Engineer: The target is the catalytic domain of a Paenibacillus dual specificity phosphatase. The site is mostly loops, and the binder is a 63-residue minibinder.

Target sequence: MNEKPYHALVPNLYMCGAQEVNQLIQEQGIDVVVDLRAEIDPAELAPLNITRIHAPLEDHSMGMEESQMKEAIHAVVTHHQSGKKVAFHCGAGRGRTGAVAVGTLMELGLASDIDHALSIAREARSVLKMNEAQRATLMRLYP

Starting binder: SKEEIIERIEKEVEILKQEIKEAIKDVKKLPKEERKDYILYALDIFNSIIALIKKLLKKLAKQ

Analyst: Every structure and binding outcome here is a computational prediction, not a measurement. The binder's first helix lies along target Glu58, His60 and Met62. Its second runs from target Lys129 and Arg94, past Asp59, to the loop around Glu39.

Engineer: Characterise the effect of the binder substitution Leu52→Glu, in the second helix.

Analyst: Unfavourable: predicted binding suffers. Leucine rests against target Glu39, so glutamate may bring repulsion, but the variant has no reliable pose to confirm that.

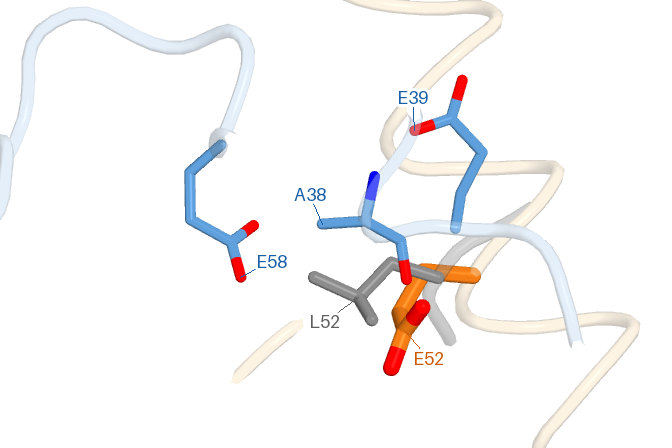
Leu52→Glu, with the old side chain gray, the new one orange, and target Ala38, Glu39 and Glu58 blue. The close-ups each come from a single predicted structure, whose polar contacts are dashed; the text goes by what most predictions agree on, which may be fewer bonds.

Engineer: Report the expected outcome of Ile45→Tyr, in the same helix.

Analyst: Likely impaired relative to the start. Tyrosine keeps isoleucine's contact with target Asp59 and hydrogen-bonds to target Asn131, but binder Asp37 loses its salt bridge to target Lys129. Accommodating the ring may cost more than it gains.

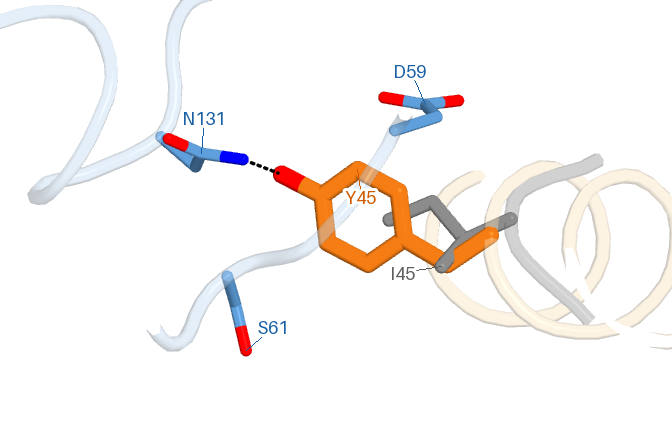
Ile45→Tyr beside target Asp59, Ser61 and Asn131.

Engineer: True or false: Leu52→Ala would favour binding.

Analyst: False; it is predicted to disfavour binding. Alanine no longer reaches target Glu39, and contacts shift elsewhere, with binder Ser48 losing its hydrogen bond to target Asp59. Leucine's nonpolar bulk probably helps seat the helix.

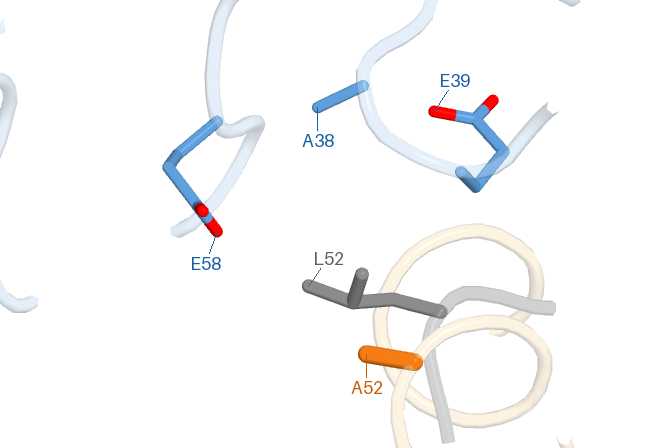
Leu52→Ala beside target Ala38, Glu39 and Glu58.

Engineer: Suppose Ala51→Tyr were introduced next door. What would happen?

Analyst: Predicted binding would weaken sharply. Alanine sits against target Glu39, where a rigid aromatic ring may not fit, though no dependable pose emerges for the variant.

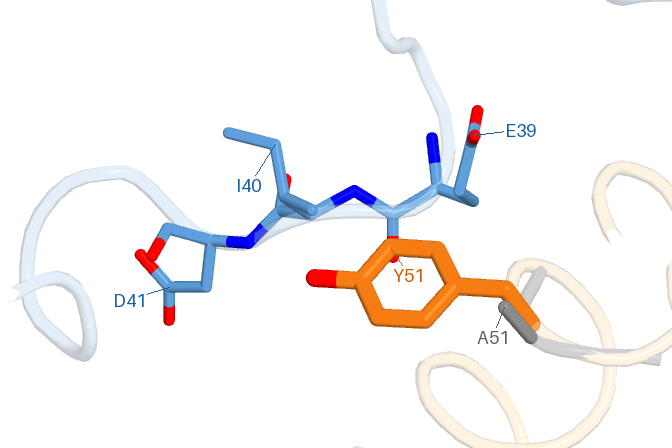
Ala51→Tyr laid onto the earlier design's pose, with target Glu39, Ile40 and Asp41.

Engineer: How would you characterise Glu12→Tyr, in the first helix?

Analyst: Favourable: predicted binding improves. Glutamate puts a negative charge near target Glu58, whereas tyrosine lies against that residue and hydrogen-bonds to it, plausibly turning repulsion into attraction. Binder Arg8 loses its salt bridge there. Elsewhere, binder Asp37 leaves target Lys129 to replace binder Asp44 as the partner of target Arg94, and binder Tyr41 gains contact with target Arg94 and Gly95. This becomes the best design so far, and the next round builds on it.

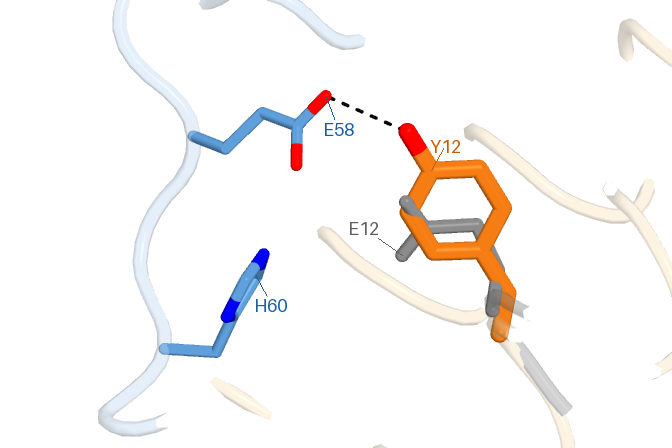
Glu12→Tyr beside target Glu58 and His60.

Engineer: What is expected of Tyr41→Trp, in the second helix?

Analyst: Binding is likely impaired relative to the best design so far. Tyrosine touches target Arg94, Gly95 and Lys129; tryptophan keeps only Lys129 and adds target Asn131. Binder Asp37 and Leu40 also let go of target Arg94, suggesting that the larger ring disrupts this cluster.

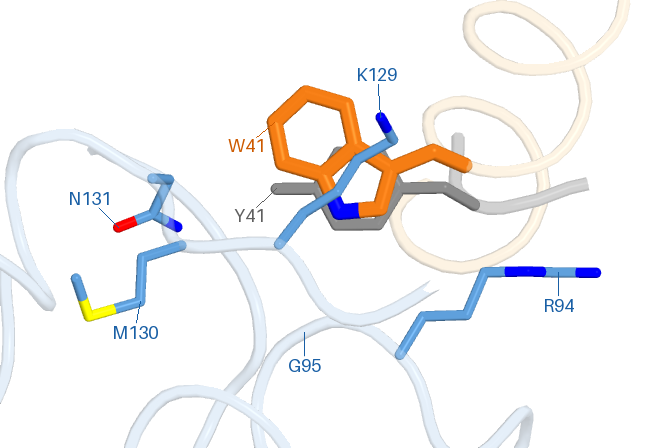
Tyr41→Trp among target Arg94, Gly95, Lys129, Met130 and Asn131.

Engineer: True or false: with binder Tyr12 in place, Leu52→Glu would favour binding.

Analyst: False; predicted binding weakens. Leucine now lies against target Glu39 and Glu58. Glutamate hydrogen-bonds to the Glu39 backbone but puts its charge near both acids, which probably outweighs that bond.

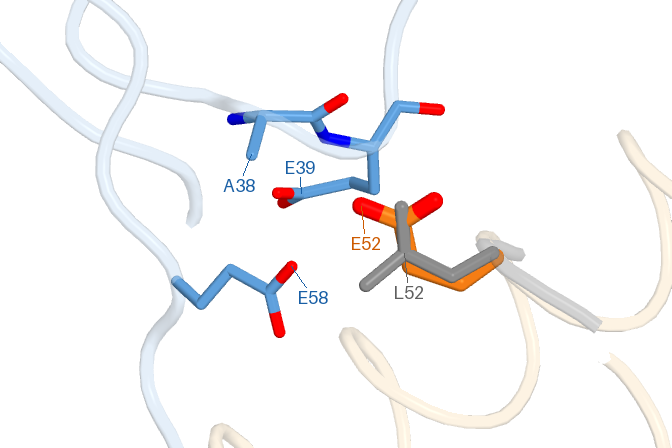
Leu52→Glu beside target Ala38, Glu39 and Glu58.

Engineer: Suppose the second helix carried Asp44→Met.

Analyst: Modelled binding would probably weaken. Methionine preserves contact with target Gly91 and Ala92 and removes a negative charge near target Asp59. However, it forfeits aspartate's salt bridge to target Arg96 and hydrogen bond to the Ala92 backbone, which seem to matter more.

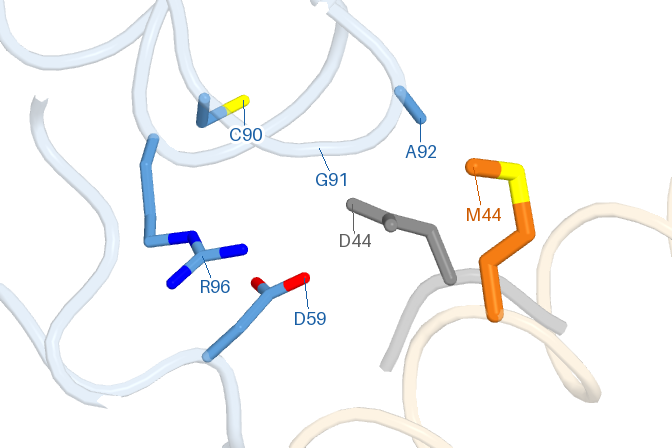
Asp44→Met among target Asp59, Cys90, Gly91, Ala92 and Arg96.

Engineer: Characterise Ile15→Leu, in the first helix.

Analyst: Neutral: predicted binding is essentially unaltered. Isoleucine touches target His60 and Met62, and leucine only His60, so the Met62 contact may contribute little. Isoleucine stays.

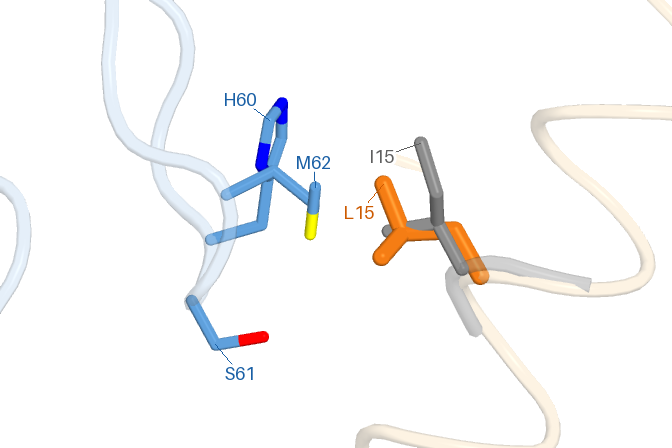
Ile15→Leu beside target His60, Ser61 and Met62.

Engineer: Report the expected outcome of Ile49→Arg, in the second helix.

Analyst: Binding is likely to be severely impaired. Isoleucine only grazes target His60, and the variant cannot be placed reliably, so the contacts don't explain a loss this large.

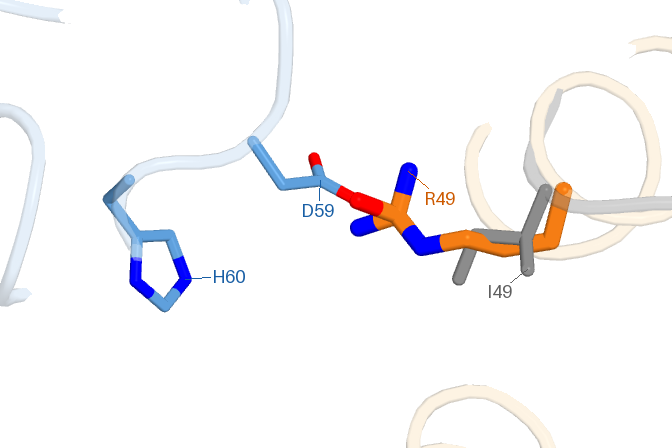
Ile49→Arg beside target Asp59 and His60.

Engineer: True or false: Asp37→Trp, earlier in that helix, would favour binding.

Analyst: False; it is predicted to disfavour binding strongly. The salt bridge to target Arg94 disappears, and tryptophan finds no lasting partner. Binder Leu40 and Tyr41 also lose that arginine. Binder Asp44 regains its bridge to it, apparently without compensating.

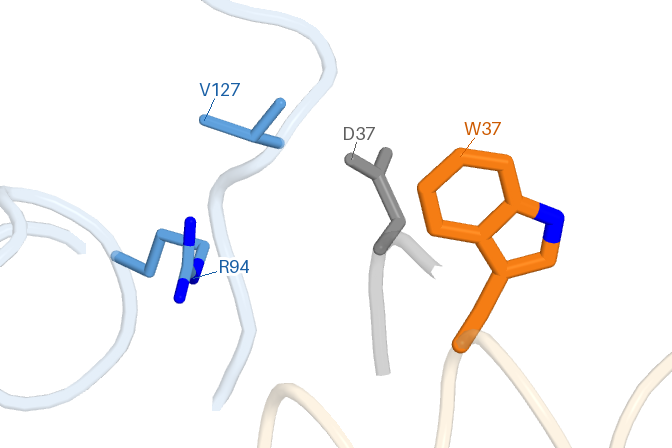
Asp37→Trp with target Arg94 and Val127.

Engineer: Suppose Glu19→His were introduced into the first helix.

Analyst: Binding would be expected to weaken. Like glutamate, histidine touches target His60 and hydrogen-bonds to the side chain and backbone of target Ser61, so local contacts offer little explanation. The cost may lie farther off, where binder Asp37 and Tyr41 lose target Arg94.

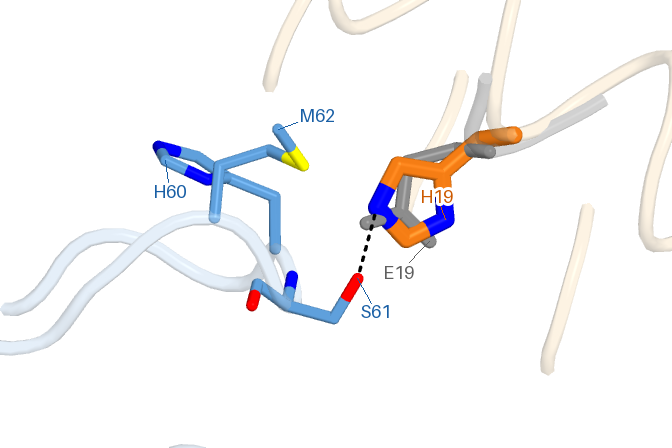
Glu19→His beside target His60, Ser61 and Met62.

Engineer: Characterise Lys55→Ile, late in the second helix.

Analyst: Unfavourable: computed binding suffers. In the best design so far, lysine only brushes target Ala38, Glu39 and Ile40, while isoleucine settles against Glu39. A positive charge probably suits this acidic loop better than added nonpolar contact.

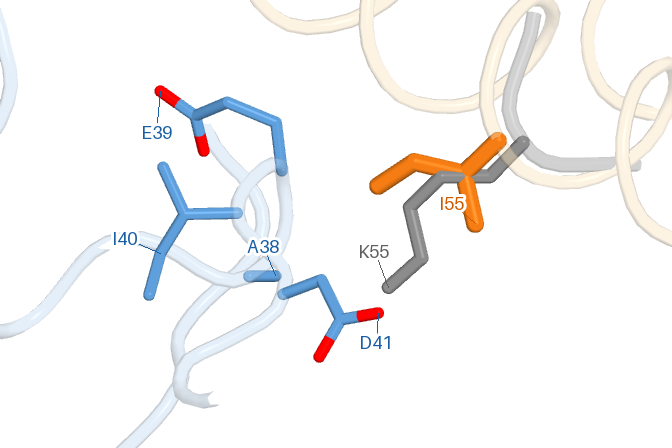
Lys55→Ile beside target Ala38, Glu39, Ile40 and Asp41.

Engineer: What outcome is expected for Ala51→Leu?

Analyst: Likely comparable to the best design so far. Either side chain rests on target Glu39, and binder Leu52 gains contact with target Ala38 without evident benefit. Leucine may adapt where tyrosine's ring cannot. Alanine stays.

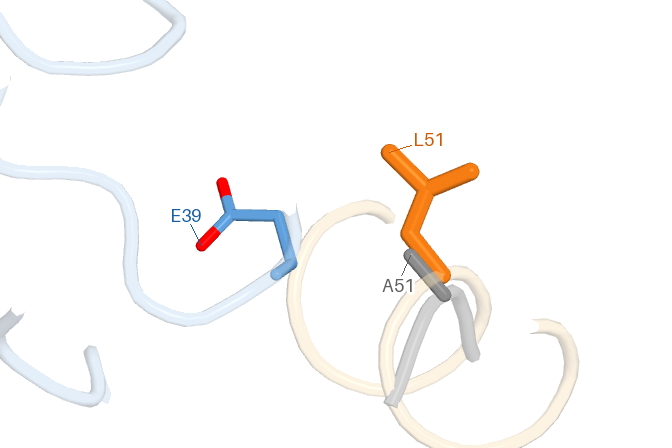
Ala51→Leu beside target Glu39.

Engineer: True or false: Glu19→Leu would favour binding.

Analyst: False; the prediction is weaker binding. Leucine cannot make glutamate's hydrogen bonds to target Ser61 and scarcely reaches target His60. That loop appears to prefer a polar partner, although histidine suggests polarity alone is insufficient.

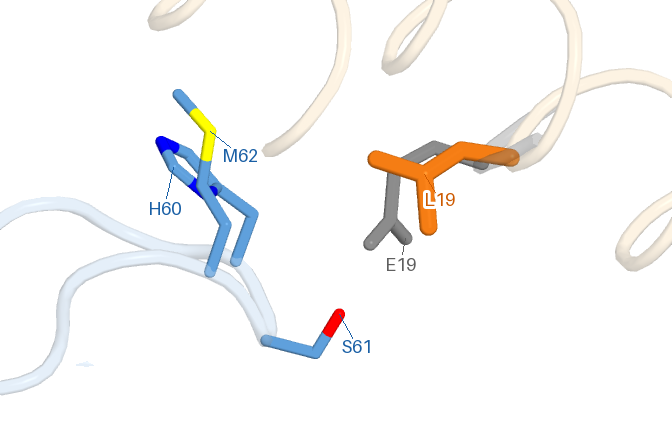
Glu19→Leu beside target His60, Ser61 and Met62.

Engineer: Suppose the substitution were Glu19→Pro.

Analyst: Predicted binding would fall steeply. Proline holds neither target His60 nor Ser61. It also lacks the backbone amide hydrogen a helix needs, so distortion may explain the larger loss.

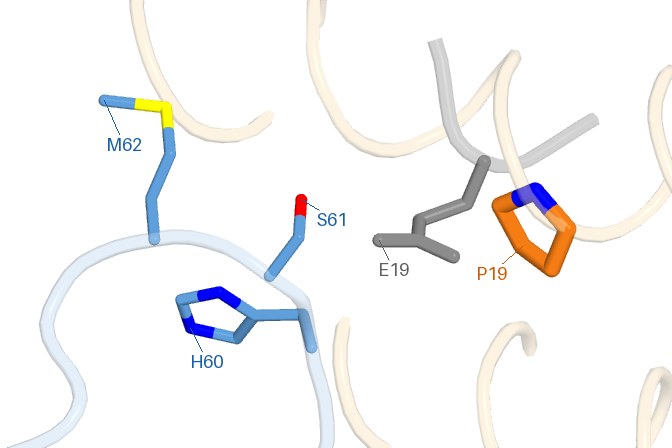
Glu19→Pro with target His60, Ser61 and Met62.

Engineer: Characterise the effect of Asp37→Arg.

Analyst: Unfavourable: modelled binding suffers. Reversing the charge removes the salt bridge to target Arg94, and the new side chain makes no stable target contact. As with tryptophan, binder Leu40 and Tyr41 lose target Arg94, suggesting that aspartate holds this cluster together.

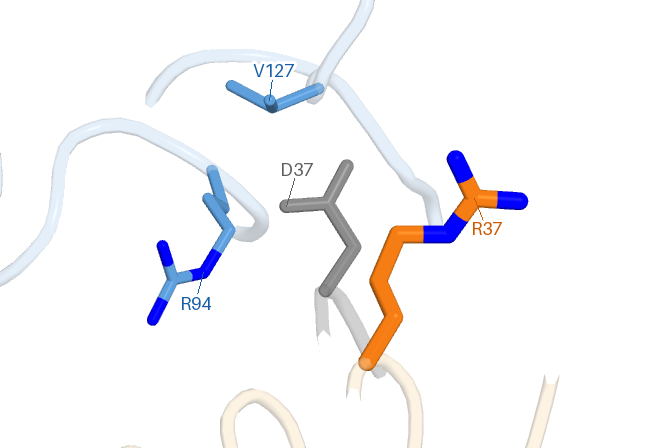
Asp37→Arg with target Arg94 and Val127.

Engineer: Report the expected outcome of Ala51→Gly.

Analyst: Likely improved relative to the best design so far, so glycine is kept. It touches target Glu39 less than alanine does, but binder Leu52 gains target Ala38, and binder Lys58 forms a salt bridge with target Glu44. Removing the methyl may let the helix settle differently. Leucine is tolerated here and also brings the Ala38 contact, so the new bridge seems a likelier explanation than size alone.

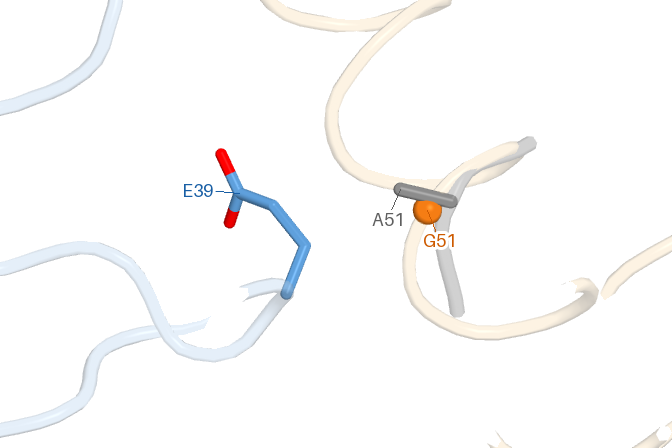
Ala51→Gly beside target Glu39.

Engineer: Which design is best overall?

Analyst: The one carrying Glu12→Tyr and Ala51→Gly. It is predicted to bind far better than the start, with a confidently modelled interface.

Final sequence: SKEEIIERIEKYVEILKQEIKEAIKDVKKLPKEERKDYILYALDIFNSIIGLIKKLLKKLAKQ

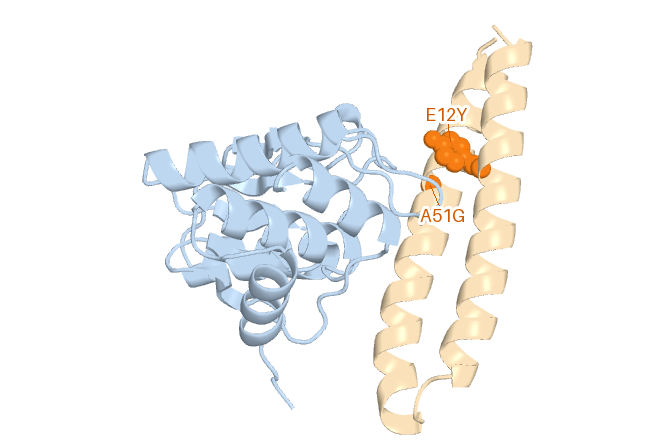
The final complex, with the target pale blue, the binder pale orange, and the substitutions Glu12→Tyr and Ala51→Gly as orange spheres.

Engineer: What does this target want from a binder?

Analyst: On the binder's first helix, the predictions favour tyrosine over an acid at position 12, facing target Glu58. They also favour a branched nonpolar residue at 15 against target His60, and glutamate at 19 to hydrogen-bond with target Ser61.

On the second helix, they favour binder Asp37 and Tyr41 gathered with Leu40 around target Arg94, binder Asp44 engaging target Arg96 and the Ala92 backbone, and binder Ile45 against target Asp59. Near target Glu39, the preferred binder residues are glycine at 51, leucine at 52 and lysine at 55, which in the final design hydrogen-bonds to the backbone of target Ala38 and Ile40. Binder Lys58 pairs with target Glu44.

The predictions argue against an acid or alanine at binder position 52, bulkier aromatics at 41, 45 or 51, arginine at 49, proline at 19, and giving up the charges at 19, 37, 44 or 55.